Biochemist: What is the target?

Structural biologist: A TlpA family protein disulfide reductase from an Elusimicrobiota bacterium, possibly just one domain of it. The site combines strands with neighboring loops and helices, and the binder is a nanobody.

Biochemist: Here is the target sequence: MKKIISILLLLTTIACAQTKKQKETSLKYIDFELPILNSTESFKLSSIVGQKVVLLNFWATWCPYCVKEVPDLKAVYEKYKDKGLEIVAVNIGETNKEVANFVEAKEIKYKVVLDQKAQVARMYGVRGIPTNFLIGLDGNIIFAGYTMPDEKIIEEDLPKEQNSKTKKSTKERR

And the starting nanobody: EVQLVESGGGVVQPGGSLRLSCVASRIIYDFAFMAWYRQTPGNQRDWLATILGESRIDYADSVKGRFTVSRDNAKNTVYLQMNSLRPEDTALYYCRDFTEGYWGQGTLVTVSS

Backbone model:
Amino acid sequence: MKKIISILLLLTTIACAQTKKQKETSLKYIDFELPILNSTESFKLSSIVGQKVVLLNFWATWCPYCVKEVPDLKAVYEKYKDKGLEIVAVNIGETNKEVANFVEAKEIKYKVVLDQKAQVARMYGVRGIPTNFLIGLDGNIIFAGYTMPDEKIIEEDLPKEQNSKTKKSTKERR
Amino acid sequence: EVQLVESGGGVVQPGGSLRLSCVASRIIYDFAFMAWYRQTPGNQRDWLATILGESRIDYADSVKGRFTVSRDNAKNTVYLQMNSLRPEDTALYYCRDFTEGYWGQGTLVTVSS
């Protein structure tokens, strides 16, 4: 019995030390490149990951819950666009003309990209919309849901350079 | 609020198997976005596996091929099937809700000869 206990303590100590040497594994974003709405240029997600926190929003103009979410997306964009947040709204399966008309009518100012063949949606496993992902500065997916992330979650991962508050100790995201 | 409760931990020999369960105390609207983590003393929690929505399942390289995550929505339960267990899998195992950020209390897995 004492020998077994001693062996368990040793194994626990070795496992703990080995864990300290290993880097944590994390769920990473999947890079993509898509046409930008009303542009001849494309957007590549990796061009901003590492510099900004990214709210990746999968949506369509015919989706009632997506439409209902637009005012909240606009409010979050206005509040955080100069604090290190980027919103990338990935439109699924619609043409530039269809999306452009909607974007103009709703006065959407955040970035919209066209996933006309739903390729990026499939890469992300998106079946239902809206679906939102939050990608932290380190490229980890830190939120996924059928709703928008709480602003507290967004704020915790924003760049902490100037006058940013200390990270809150939480039960959450790491 | 919502409580996540892990169960199924225990002591097992190397090469053995365990199945962990994570049960929500009530129906979570976004229960489809769940993950498993583990933690050894003095370290941060390490991500192991995630179910993202209906069709995406991801595994950390350290457990791919040995661990399988699955879900039973009728029971508000996510499972972690752990096979070919090794001493380095000894840890406190947690489930997490990716949408609201809830964590379970953890269930201990000890792999020892």

Numbering runs sequentially along each chain, with no antibody scheme. How do they meet?

Structural biologist: Every structure and binding outcome here is a computational prediction, not a measurement. Initially, the binder's CDR1 lies against target Ala144 to Tyr146, and CDR3 hydrogen-bonds to the target's Ala144 backbone. CDR2 reaches target Tyr124, Gly125 and Arg127, while framework Trp47 covers target Thr25 to Leu27.

Biochemist: What does G53A+F98M+G101Q do?

Structural biologist: It gives a large predicted gain and becomes the incumbent. In CDR3, Phe98 touched target Leu27 and Ile142; Met98 meets Ile141 and forms a backbone hydrogen bond with Ala144. Gly101 had no lasting contact, whereas Gln101 hydrogen-bonds to the target's Ile142 backbone and touches Ile153. CDR2's position 53 moves from grazing target Tyr146 to grazing Tyr124 through Arg127.

The pose shifts too: binder Tyr29 reaches target Tyr146, and binder Arg56 trades target Tyr124 for a hydrogen bond to Met123's backbone. Satisfying exposed backbone groups plausibly helps, but no single replacement can take the credit.

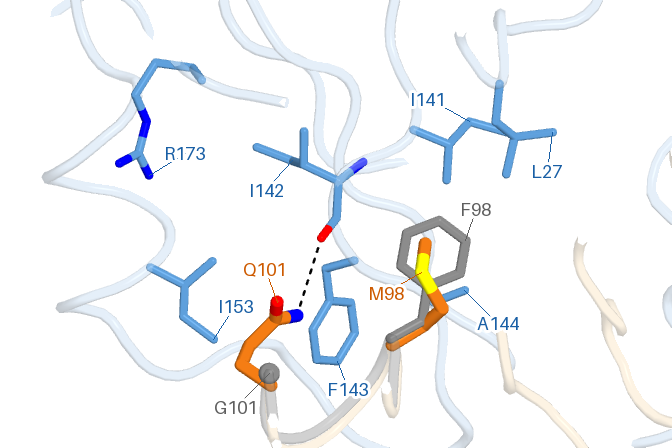
F98M and G101Q near target Ile141, Ile142, Ala144 and Ile153, with old side chains gray, new ones orange and target residues blue. Each close-up shows one of several predicted models, with close polar atoms joined by dashes; the text follows the consensus of the predictions, so the two can differ.

Biochemist: Building on that, L52Q+E54M+Q101P?

Structural biologist: The modelled interaction gets much weaker, with no reliable docking. In CDR2, Leu52 rested against target Phe133, while Glu54 only brushed Tyr146. Glutamine puts a polar group at a hydrophobic contact, and proline cannot supply Gln101's hydrogen bond; either could matter.

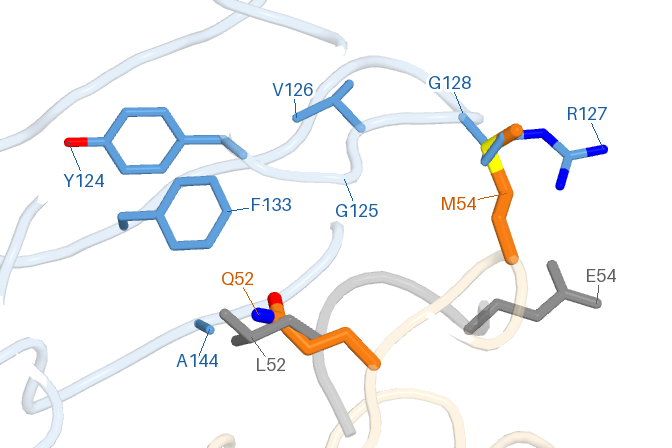
L52Q and E54M overlaid on the incumbent's pose, near target Tyr124, Arg127 and Phe133.

Biochemist: And F33L+A53G+E100Y?

Structural biologist: That is predicted to diminish binding sharply, leaving the pose uncertain. CDR1's Phe33 spanned target Thr131 and Ala144 to Tyr146, a patch leucine may cover less well. Ala53 made only light contact and CDR3's Glu100 none that persisted, though their replacements could also contribute.

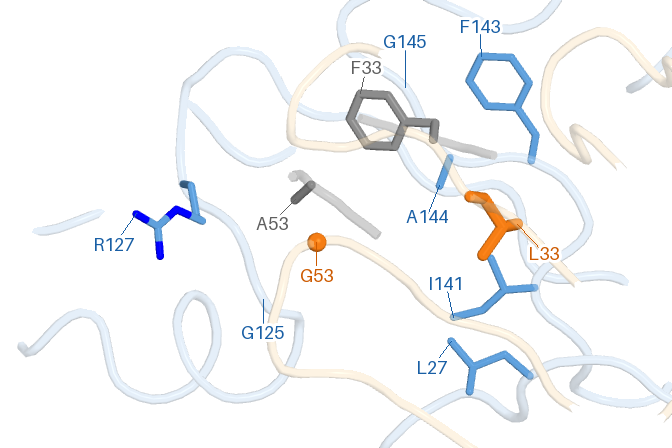
F33L and A53G with target Gly125, Arg127, Ala144 and Gly145.

Biochemist: What about T50Y+S55G+D58G, all in CDR2?

Structural biologist: A large predicted loss, without a dependable pose. Thr50 and Asp58 both touched target Leu27, and Ser55 hydrogen-bonded to Arg127. Tyrosine may crowd that leucine, while the glycines remove side chains and may loosen the loop.

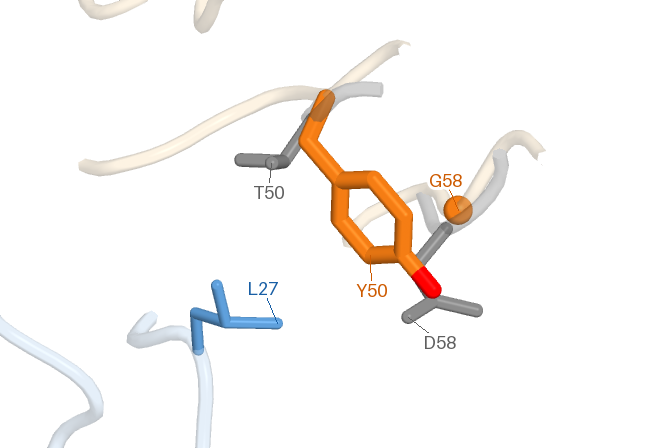
T50Y and D58G overlaid on the incumbent's pose, beside target Leu27.

Biochemist: How does F33Y+A53D+M98A fare?

Structural biologist: It is expected to be a much weaker binder, and its placement is unresolved. Alanine lacks Met98's reach toward target Ile141. The new hydroxyl at 33 and charge at 53 may also be awkward to bury.

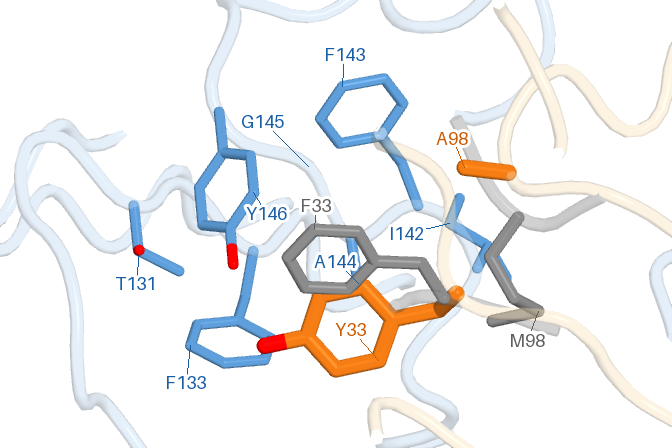
F33Y and M98A overlaid on the incumbent's pose, near target Thr131 and Ile142 to Tyr146.

Biochemist: Next round, A32L+D58F+Q101Y?

Structural biologist: The modelled interaction weakens greatly, and no trustworthy pose emerges. CDR1's Ala32 sat against target Tyr146, Asp58 against Leu27, and Gln101 by Ile142 and Ile153. Every replacement adds bulk, so crowding is possible, and the glutamine's hydrogen-bonding amide is gone.

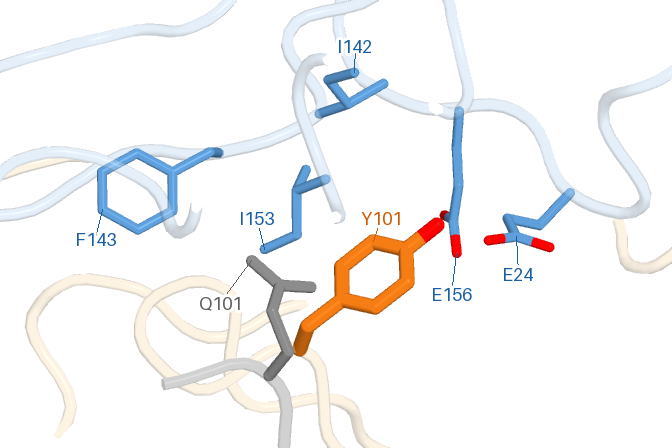
Q101Y with target Ile142, Phe143 and Ile153.

Biochemist: And F33Y+T50I+L52P?

Structural biologist: A steep predicted loss, with uncertain docking. Isoleucine looks compatible with Thr50's neighbor, target Leu27, but proline could distort CDR2 and forfeit Leu52's contact with target Phe133. Tyrosine also alters the ring facing target Gly145, so the cause stays open.

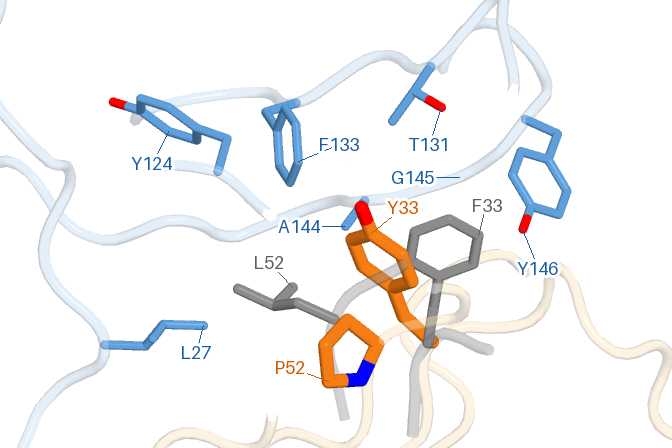
F33Y and L52P overlaid on the incumbent's pose, near target Thr131, Phe133 and Tyr146.

Biochemist: What happens with L52Y+M98R+T99V?

Structural biologist: Predicted binding falls far below the incumbent's, and the pose is unreliable. CDR3's Thr99 touched target Phe143 and Gly145 and hydrogen-bonded to Ala144's backbone; valine keeps its shape but lacks its hydroxyl. Arg98 would bring charge toward target Ile141, and Tyr52 extra bulk toward Phe133.

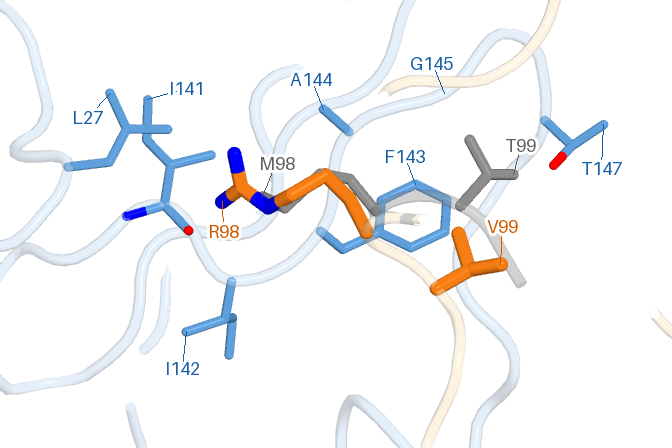
T99V and M98R overlaid on the incumbent's pose, along target Ile141 to Gly145.

Biochemist: And A32G+F33L+T99S?

Structural biologist: This is expected to bind far more weakly, with no convincing placement. Each replacement trims a side chain lying along target Phe143 to Tyr146. Serine retains a hydroxyl, so lost surface coverage is a reasonable guess.

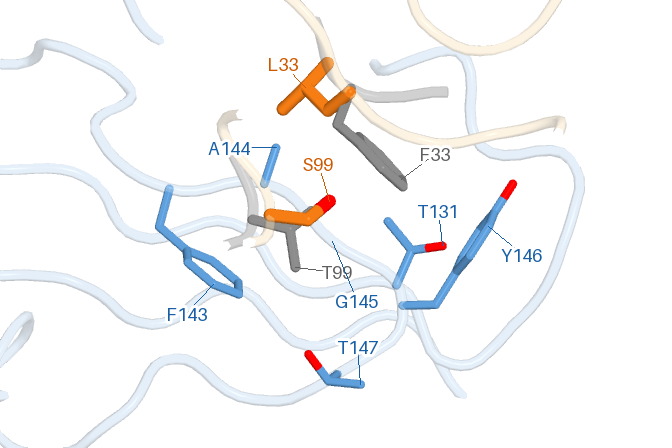
F33L and T99S overlaid on the incumbent's pose, near target Thr131 and Phe143 to Tyr146.

Biochemist: What does S55L do alone?

Structural biologist: Predicted binding is essentially unchanged, so the incumbent stays. Serine's hydrogen bond to target Arg127 gives way to leucine resting against Gly125 and Arg127. Binder Thr99 adds a backbone hydrogen bond with target Ala144, while binder Trp47 loses its packing against Thr25. The exchanges apparently balance.

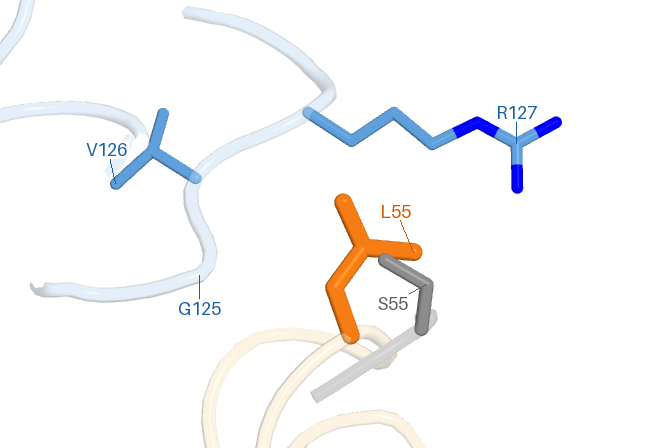
S55L beside target Gly125, Val126 and Arg127.

Biochemist: And D58L?

Structural biologist: It is predicted to boost binding and becomes the incumbent. Aspartate lay against target Leu27, yet leucine only grazes it. The new contacts lie elsewhere: binder Leu52 meets target Tyr124, binder Ala53 settles against Val126, and binder Thr99 gains a backbone hydrogen bond with Ala144. Removing a charge beside a hydrophobic residue may let the loops seat better.

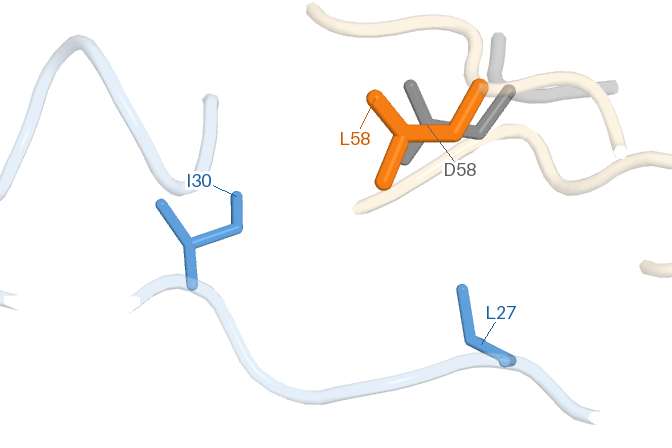
D58L with target Leu27 and Ile30.

Biochemist: With Leu58 in place, R56K?

Structural biologist: The modelled interaction holds about steady, and the incumbent keeps Arg56. Lysine preserves the hydrogen bond to the target's Met123 backbone and adds contact with Gly125. Binder Tyr29, Leu52 and Ala53 lose contact with target Tyr146, Phe133 and Gly125, respectively. Either long, positive donor seems adequate.

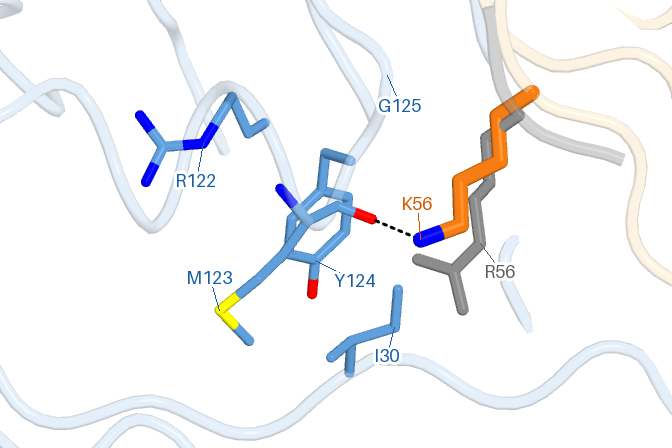
R56K near target Met123, Tyr124 and Gly125.

Biochemist: How about F33G+A53L+R56Y?

Structural biologist: A large predicted loss, with the docking in doubt. Glycine removes Phe33's entire ring, leucine may overfill Ala53's space against target Gly125 and Val126, and tyrosine may miss Arg56's bond to target Met123. Their effects cannot be separated.

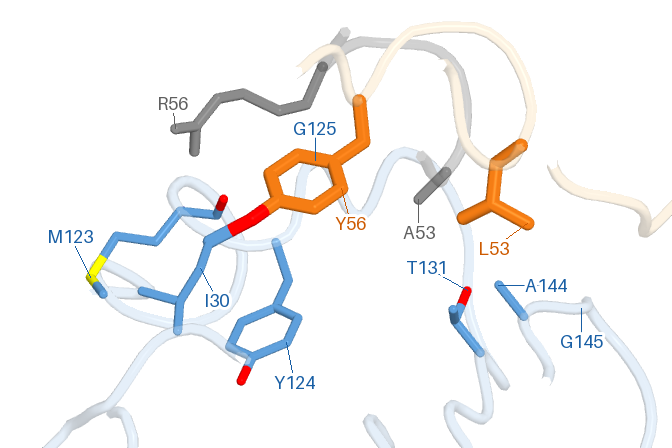
A53L and R56Y near target Met123, Tyr124 and Gly125.

Biochemist: And M98V?

Structural biologist: That alone makes the modelled interaction much weaker, leaving no credible pose. Met98 touched target Leu27 and Ile141 while its backbone bonded to Ala144. Valine is hydrophobic too, but short and branched, so reach and flexibility probably matter.

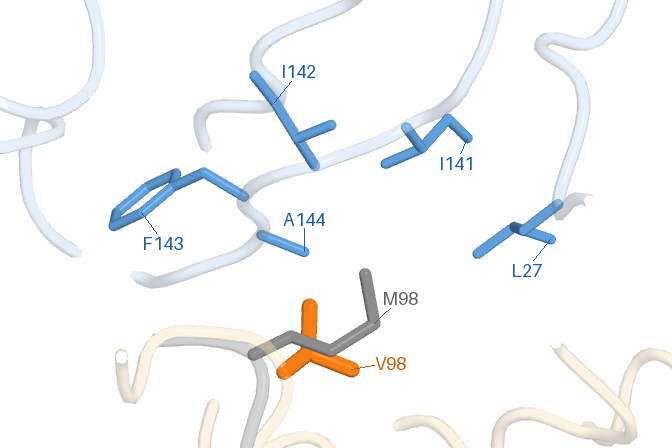
M98V overlaid on the incumbent's pose, near target Leu27, Ile141 and Ala144.

Biochemist: What about L52Q by itself?

Structural biologist: It is predicted to diminish binding severely, and the pose becomes unreliable. Leu52 lay against target Tyr124 and Phe133, an aromatic patch that probably suits a polar amide poorly. This replacement might also suffice to explain the second round.

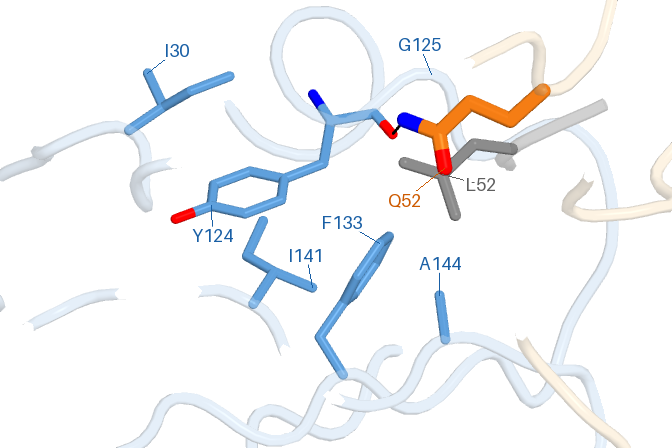
L52Q with target Tyr124, Phe133 and Ile141.

Biochemist: And Y29V, in CDR1?

Structural biologist: A much weaker binder is expected, with no settled pose. Tyr29 leaned against target Tyr146, which valine may be too short to reach. That contact disappeared with R56K at no evident cost, though, so it cannot fully explain this result; tyrosine may also shape the loop.

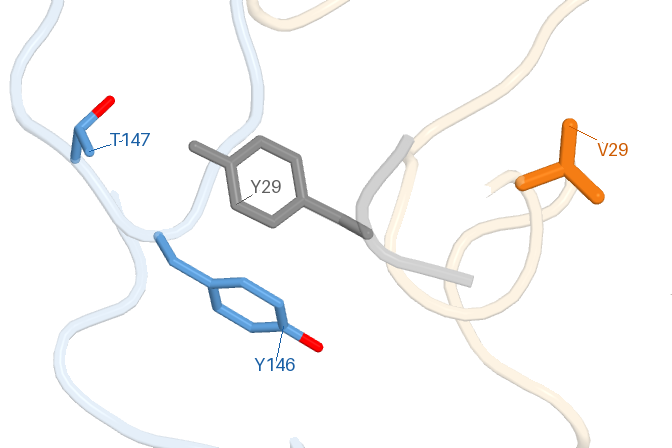
Y29V overlaid on the incumbent's pose, beside target Tyr146 and Thr147.

Biochemist: Which design is best overall?

Structural biologist: The one carrying G53A+D58L+F98M+G101Q, a large predicted gain over the start, with a confidently modelled interface.

Its sequence is: EVQLVESGGGVVQPGGSLRLSCVASRIIYDFAFMAWYRQTPGNQRDWLATILAESRILYADSVKGRFTVSRDNAKNTVYLQMNSLRPEDTALYYCRDMTEQYWGQGTLVTVSS

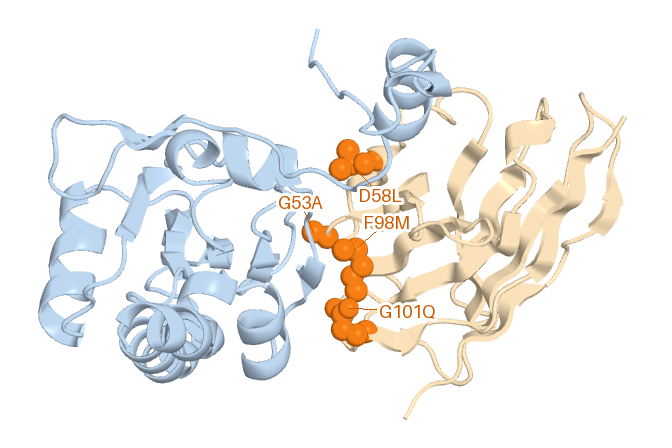
The whole final complex, with the target pale blue, the binder pale orange and side chains differing from the start as orange spheres.

Biochemist: So what does this target want?

Structural biologist: The predictions favor hydrogen bonds to the target's backbone at Ile142 and Ala144, supplied by binder Arg96, Met98, Thr99 and Gln101, with hydrophobic contacts around them. Single replacements support methionine over valine at binder position 98, leucine over glutamine at 52, tyrosine over valine at 29, and leucine over aspartate at 58. Position 55 accepts serine or leucine, and 56 arginine or lysine.

Binder Phe33 and Trp47 cover broad patches, and small Ala32 and Ala53 sit close to the target, though none is tested alone. Above all, the predictions argue against shortening the side chains at 29 and 98 or putting a polar one against target Tyr124 and Phe133.